# Mutating a nanobody against the signal recognition particle 19 kDa protein

The target was the signal recognition particle 19 kDa protein from the TACK group of archaea, possibly a single domain of it: MLGDRDRVIIYPCYFDSTKSEAKGRKVPKKLAFPSPKIDEIFQAAQELNLDPIIEDKPHPSWWWEETSRISIRKVASKRKLLLMLAQKILEKRRKRT

The starting binder was a nanobody (VHH) of 121 residues: QVQLQESGGGLVQAGGSLRLSCAASRSLSIFRQINWYRQPPGMQRELVATILKIGTINYADSVKGRFTISRDRARNTVYLQMNSLKPEDTGVYYCNAVRIPPGTGEIYQYWGQGTQVTVSS

Predicted starting complex, target first:
Amino acid sequence: MLGDRDRVIIYPCYFDSTKSEAKGRKVPKKLAFPSPKIDEIFQAAQELNLDPIIEDKPHPSWWWEETSRISIRKVASKRKLLLMLAQKILEKRRKRT
Amino acid sequence: QVQLQESGGGLVQAGGSLRLSCAASRSLSIFRQINWYRQPPGMQRELVATILKIGTINYADSVKGRFTISRDRARNTVYLQMNSLKPEDTGVYYCNAVRIPPGTGEIYQYWGQGTQVTVSS
């Protein structure tokens, strides 16, 4: 065991610039972006050494919609982690050509 | 009851190659995610490579282009092919498998005992 038992759950909608805070966005709009993907959140978490684990719902009431979330190590407050992830993802998106 | 056994570690000169194996006691299909971690001397364990059940693969930037994760479902074994090894790759390499049973959402993690990789200059 790594000895760190505290984890937080991250949903892609937390970063979605097309959603209001009432609809699930949890970062400021300046740090949000369109169409957040589970894979890019995973890569950002990996680069930040947050031990990401992807969770799916195998029998969803959401059969018509993909529903995934990421569990990460809680090495800081959830708010701080969300800002770190958002900044990393925006940095990575900016470098894609 | 899940057991993971790593093998393939050893001493190798810089520029050389090693292939690590992780044999699982259960079908690989029960795992959502299988990872290779490494712990360099005196440092924190770090995620090196990931393969998801659906086949998506991710690597740490430090090993991209040099390391390849793969699996053999018939043998319930996951591999890490490590090429162009550098002294910085030295550490204990751990296999980690993640199971998320349907319905509960609980995360179960399983770890091997680790295998030492030492890269000499």
């Amino acid at each position: 065991m790594l000895g760190d038992r505290d984890r937080v759950i991250i949903y892609p909608c937390y970063f979605d610039s097309t959603k209001s805070e009432a609809k699930g966005r949890k970062v400021p709009k300046k740090l949000a972006f369109p169409s957040p993907k589970i894979d890019e959140i995973f890569q950002a978490a990996q680069e930040l050494n947050l031990d990401p684990i992807i969770e799916d719902k195998p029998h969803p009431s959401w059969w018509w919609e993909e529903t995934s979330r990421i569990s990460i190590r809680k090495v800081a407050s959830k708010r701080k982690l969300l800002l770190m992830l958002a900044q990393k993802i925006l940095e990575k998106r900016r470098k894609r050509t | 009851q899940v057991q993971l056994q790593e093998s393939g570690g050893g001493l190798v000169q810089a520029g050389g190659s090693l292939r690590l194996s992780c044999a699982a006691s259960r079908s690989l299909s029960i795992f959502r995610q299988i990872n290779w971690y490494r712990q360099p001397p005196g440092m924190q364990r770090e995620l090196v490579a990931t393969i998801l059940k659906i086949g998506t693969i991710n690597y740490a930037d430090s090993v991209k282009g040099r390391f390849t994760i793969s699996r053999d479902r018939a043998r319930n074994t996951v591999y890490l092919q490590m090429n162009s090894l550098k002294p910085e790759d030295t550490g204990v390499y751990y296999c980690n498998a993640v199971r998320i049973p349907p319905g509960t959402g609980e995360i179960y993690q399983y770890w091997g005992q680790g295998t030492q990789v030492t890269v000499s200059s």

Residues are numbered sequentially along each chain, without an antibody numbering scheme. Every structure and binding outcome here was computed, and none was measured.

The site spanned a target helix carrying D39, F42, Q43, Q46 and E47, a short strand from I53 to E55, and the flanking loop residues D51, P52, D56 and K57.

In the starting model, the binder's CDR1 supplied R32, which formed a salt bridge with target D56, and Q33, which hydrogen-bonded to the backbone of target P52 and I54. In CDR2, T50 and N58 rested on target F42, and L52 on target I54. CDR3 residues V98, I100 and I107 covered target I53 and E55. From the framework, Y37 met target D51, L47 met target Q46 and P52, and D61 sat near the like charge of target E47.

Each trial placed mutations on the best design so far, the incumbent, and was compared with it. All mutations were in the binder.

## Trial 1: Q33A+I107F

With Q33A+I107F, the binder was predicted to grip the target worse. Alanine lacks the amide with which Q33 had bonded to the target backbone, and phenylalanine in CDR3 needs more room than I107 had occupied against target I53 and E55. The variant had no reliable docked pose, so either explanation was only an inference. The starting design remained the incumbent.

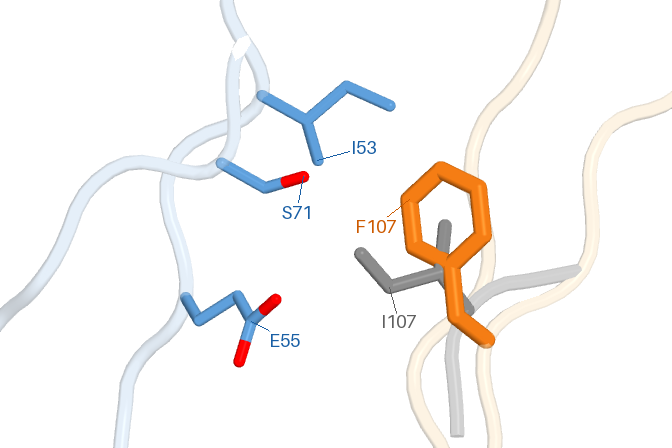
I107F is laid onto the earlier pose near target I53, E55 and S71, with the old side chain gray, the new one orange and target residues blue. Each close-up shows one of several predicted models, with close polar atoms joined by dashes; some don't hold up in repeat predictions, and the text doesn't count them.

## Trial 2: R32K+I100S

The predicted change in binding for R32K+I100S was a decrease. Lysine kept the positive charge that had paired with target D56, whereas serine gave up most of the hydrocarbon that I100 had laid against target E55. Lost packing was a plausible cause, but the variant could not be placed with confidence, and neither mutation was kept.

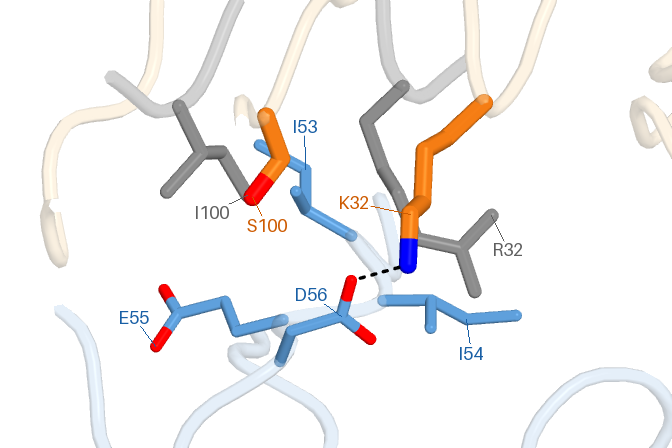
R32K and I100S are shown with target I53, I54, E55 and D56.

## Trial 3: N58G+V98M

The computed binding outlook for N58G+V98M was negative. Glycine removed the CDR2 side chain resting on target F42, while methionine put a longer, more flexible chain where V98 had fitted against target I53. Both hydrophobic patches were affected at once, and no dependable pose showed which mattered more. The pair was dropped.

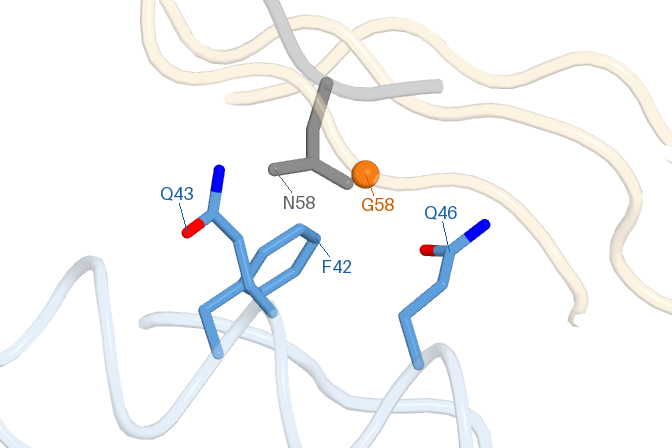
N58G is shown with target F42, Q43 and Q46.

## Trial 4: T50N+Y59R

For T50N+Y59R, the predicted outcome was a loss of affinity. Binder T50 had leaned on target F42, and the more polar asparagine may have suited that ring less well. Binder Y59, also in CDR2, had only grazed target Q46, so its contacts said little about the effect of arginine. The variant's placement was uncertain, and the incumbent stood.

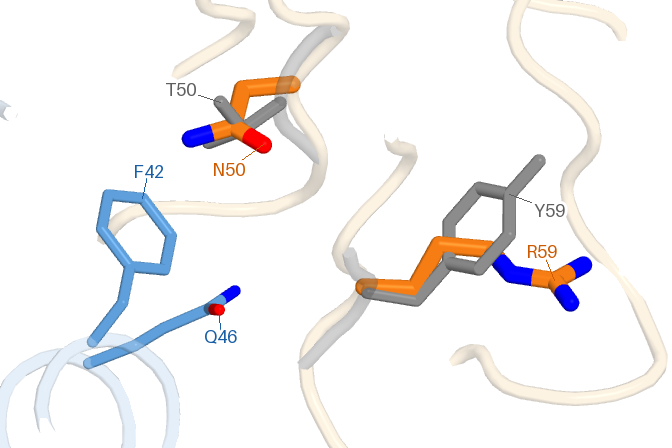
T50N and Y59R are laid onto the earlier pose beside target F42 and Q46.

## Trial 5: R32T+P102L

With R32T+P102L, the binder was predicted to hold the target about as well as before. The salt bridge to target D56 disappeared, and binder T32 lay against target F42 instead. In CDR3, P102 had made no consistent contact, and leucine only brushed target Q43. The nanobody had adopted a different pose, so this tie said little about the salt bridge's value in the original one. Neither mutation was carried forward.

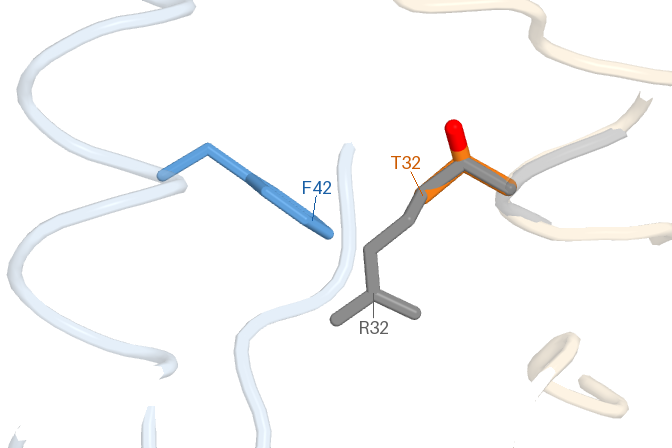
R32T is shown near target F42, with the old binder laid onto the new pose.

## Trial 6: Q33V+I100R

Predicted binding decreased with Q33V+I100R. Valine's side chain cannot make the hydrogen bonds that Q33 had offered to the backbone of target P52 and I54. Arginine at binder position 100 might in principle have paired with target E55, but no trustworthy pose emerged to support that. An opposite charge helps only if it can reach its partner in a workable geometry. The incumbent was unchanged.

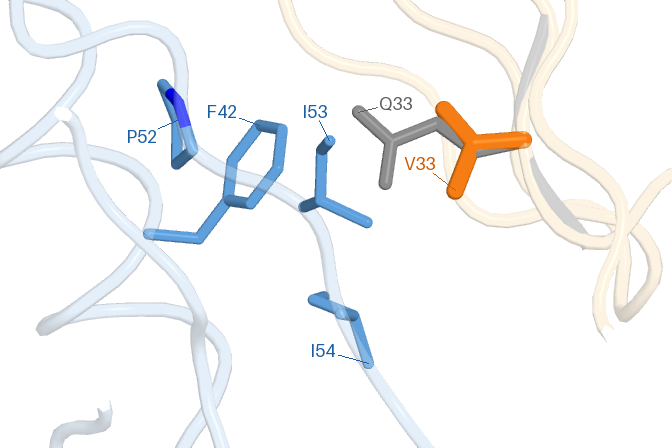
Q33V is laid onto the earlier pose with target F42, P52, I53 and I54.

## Trial 7: N58F+Y108F

The computed binding outlook for N58F+Y108F was strongly positive. Where binder N58 had touched only target F42, phenylalanine spread across D39, F42 and I54, spanning helix and strand. New backbone hydrogen bonds also appeared, from binder L47 to target Q46 and from binder Y59 to target Q43.

CDR3 position 108 made no lasting contact with either side chain. The ring at 58, covering a largely hydrophobic patch, was therefore the likelier source of the gain, although it was not tested alone. This variant became the incumbent.

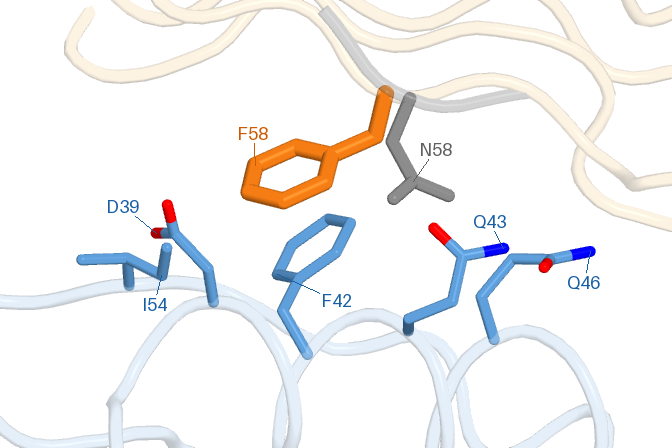
N58F is shown with target D39, F42, Q43, Q46 and I54.

## Trial 8: R32K+F58Y

For R32K+F58Y, the predicted outcome was a gain of affinity. Binder Y58 kept the ring's packing on target D39, F42 and I54 and added a hydrogen bond to D39. Tyrosine suits such a boundary, with a ring for the nonpolar surface and a hydroxyl for the acid beside it.

Binder K32 preserved the salt bridge to target D56 but lost the packing and backbone hydrogen bond that R32 had made with target I54 in the incumbent. The hydroxyl was an appealing explanation, though the credit could not be divided. Both mutations entered the new incumbent.

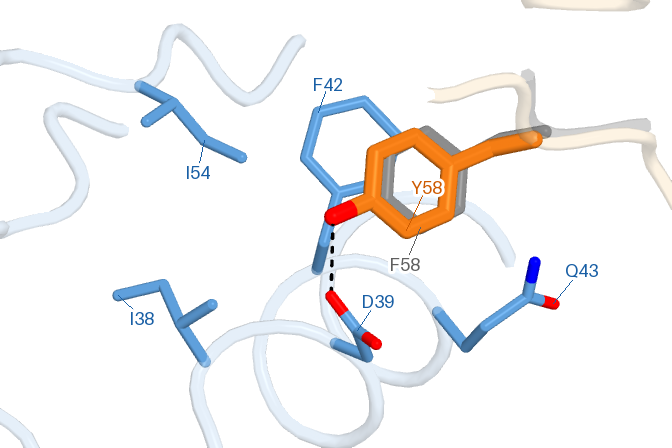
F58Y is shown with target I38, D39, F42, Q43 and I54.

## Trial 9: T50G+L52Y

With T50G+L52Y, the binder was predicted to grip the target far worse. Glycine took away the side chain against target F42, and tyrosine put a bulky ring where L52 had fitted against target I54. A gap beside a crowded spot could have spoiled the fit of CDR2, but there was no credible pose in which to check this. Both were discarded.

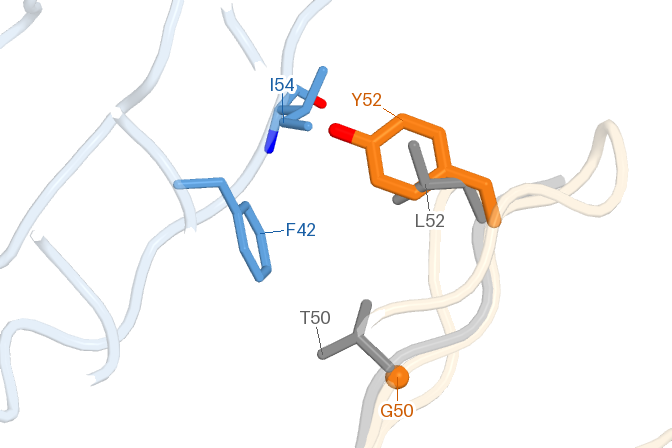
L52Y and T50G are laid onto the earlier pose with target F42 and I54.

## Trial 10: Y58F+I100V

The predicted change in binding for Y58F+I100V was a decrease. Binder F58 still lay on target D39 and F42, but lost the hydrogen bond to D39 and the contact with I54. Binder K32 now touched target I54, and the smaller V100 still reached target E55. The missing hydroxyl, the shorter CDR3 side chain or both could have been responsible. The incumbent kept Y58 and I100.

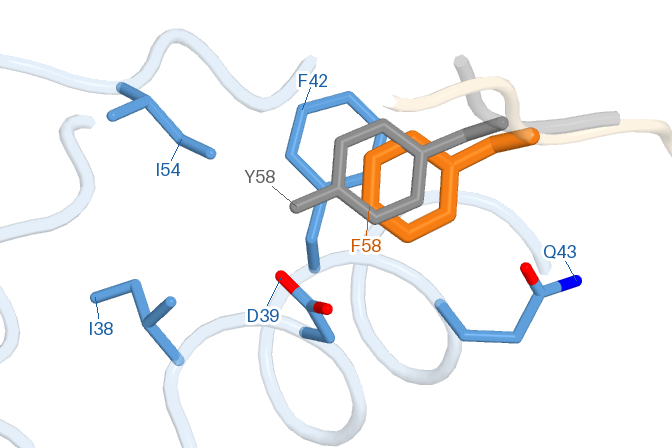
Y58F is shown with target I38, D39, F42, Q43 and I54.

## Trial 11: Y58K+Y59D

The computed binding outlook for Y58K+Y59D was strongly negative. Lysine could in principle pair with target D39, but it offered no flat ring to cover target F42 and I54. Binder Y59 had made a backbone hydrogen bond to target Q43, and aspartate introduced a negative charge near a helix that already carried acidic residues. Without a convincing pose these reasons stayed tentative, and the pair was rejected.

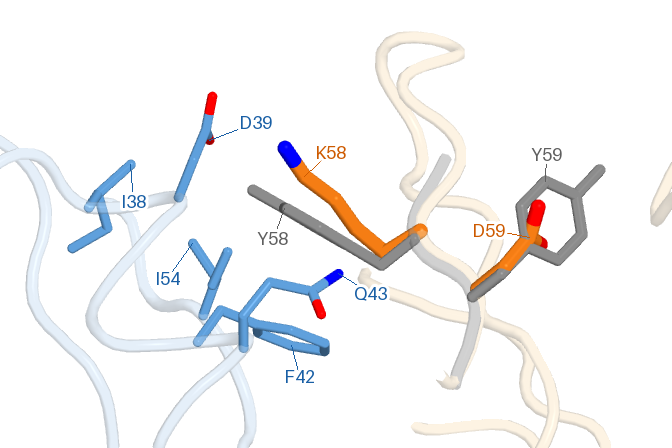
Y58K and Y59D are laid onto the earlier pose with target I38, D39, F42, Q43 and I54.

## Trial 12: K32G+Y58F

For K32G+Y58F, the predicted outcome was essentially unchanged affinity. Glycine gave up the salt bridge to target D56, and phenylalanine the hydrogen bond to target D39. This time, however, binder F58 retained its packing on target D39, F42 and I54, and binder Q33 gained a contact with F42.

Neither polar interaction therefore appeared indispensable, and the missing hydroxyl became a less complete explanation for trial 10. The contacts did not fully account for the tie, which left the incumbent in place.

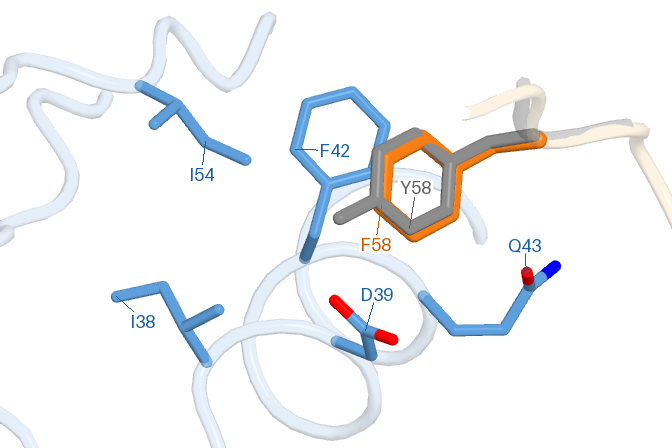
Y58F is shown among target I38, D39, F42, Q43 and I54.

## Trial 13: Y59L+T104K

With Y59L+T104K, the binder was predicted to hold the target about equally well. Binder L59 made a backbone hydrogen bond to target Q46 in place of Y59's bond to Q43, while binder L47 lost its own bond to Q46. CDR3 position 104 stayed free of persistent contacts. Position 59 thus seemed not to require a ring, consistent with an interaction made through the backbone. Neither mutation was adopted.

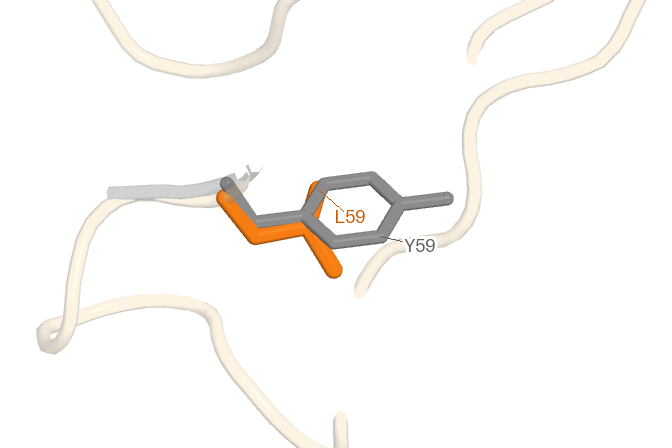
Y59L is shown, with no target residue close enough to be drawn.

## Trial 14: Q33F+G105D

Predicted binding fell sharply with Q33F+G105D. Phenylalanine replaced the amide bonded to the backbone of target P52 and I54 with a large ring unable to make those bonds. In CDR3, G105 had only skimmed target K57. Aspartate offered a complementary charge there, but may also have restricted the loop. No well-defined complex was obtained, and the incumbent stood.

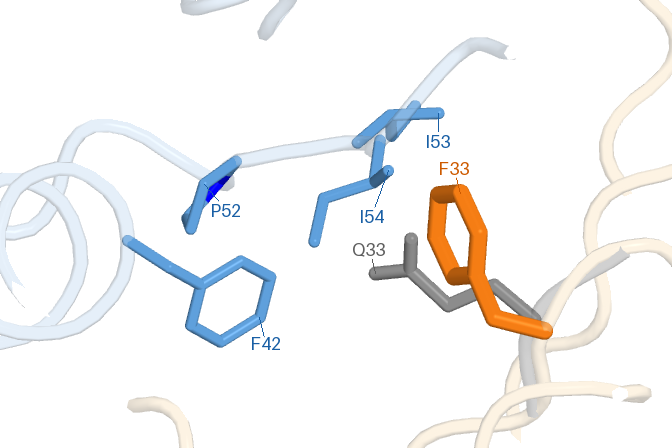
Q33F is laid onto the earlier pose with target F42, P52, I53 and I54.

## Trial 15: K32F+Y58N

The computed binding outlook for K32F+Y58N was strongly negative, and the docking was unreliable. Phenylalanine removed the charge facing target D56, while asparagine returned binder position 58 to its small starting residue. Since trial 12 had tolerated losing that salt bridge, the likelier causes were the missing ring over target F42 and I54, the new bulk at binder position 32, or both. Neither mutation was kept.

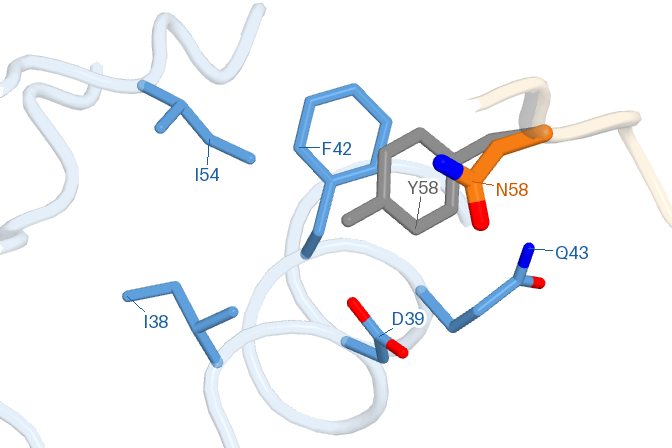
Y58N is laid onto the earlier pose with target I38, D39, F42, Q43 and I54.

## Trial 16: Q33N+Y59H

For Q33N+Y59H, the predicted outcome was a large loss of affinity. Asparagine kept the amide of binder Q33 but was one methylene shorter, perhaps too short to reach the backbone of target P52 and I54. Histidine could in principle have preserved binder Y59's backbone bond to target Q43. Leucine's tolerance at 59 pointed suspicion toward Q33N, but no secure pose confirmed it. The incumbent was retained.

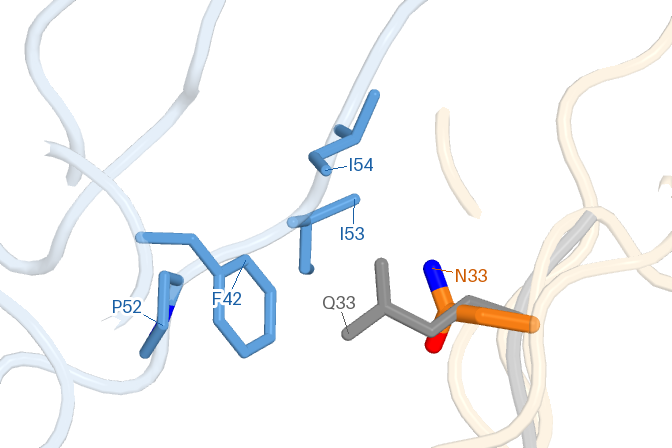
Q33N is laid onto the earlier pose with target F42, P52, I53 and I54.

## The final design

The best design overall came from trial 8 and differed from the start by R32K+N58Y+Y108F: QVQLQESGGGLVQAGGSLRLSCAASRSLSIFKQINWYRQPPGMQRELVATILKIGTIYYADSVKGRFTISRDRARNTVYLQMNSLKPEDTGVYYCNAVRIPPGTGEIFQYWGQGTQVTVSS

It was predicted to bind far better than the start, with a confidently modelled interface. Its framework contributed hydrogen bonds from Y37 to target D51, from Q44 to target N49, and through the backbone from R45 to N49. Binder D61 formed a salt bridge with target K92 while remaining near target E47, and CDR3 residue Q109 joined the packing on target I53.

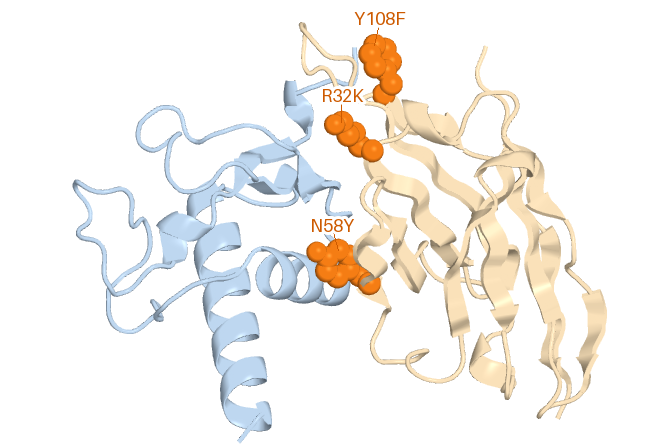
The whole final complex is shown with the target pale blue, the binder pale orange and the side chains that differ from the start as orange spheres.

## What this target wants from a binder

The predictions favored an aromatic ring at binder position 58, covering target F42 and I54, with tyrosine also able to hydrogen-bond to target D39. They favored keeping glutamine at 33 to engage the backbone of target P52 and I54: variants with alanine, valine, phenylalanine or asparagine there all fared worse, though each carried a second mutation.

Around these positions, the models favored retaining compact packing, with binder T50 on target F42, L52 on target I54, V98 and I107 on target I53, and I100 on target E55. Lysine at binder position 32 complemented target D56, but that charge appeared optional. Binder position 59 worked through its backbone and accepted tyrosine or leucine.

The predictions argued against replacing the ring at 58 with a small or charged side chain, disturbing Q33, resizing the packing residues, or adding a charge merely because an opposite one lay nearby.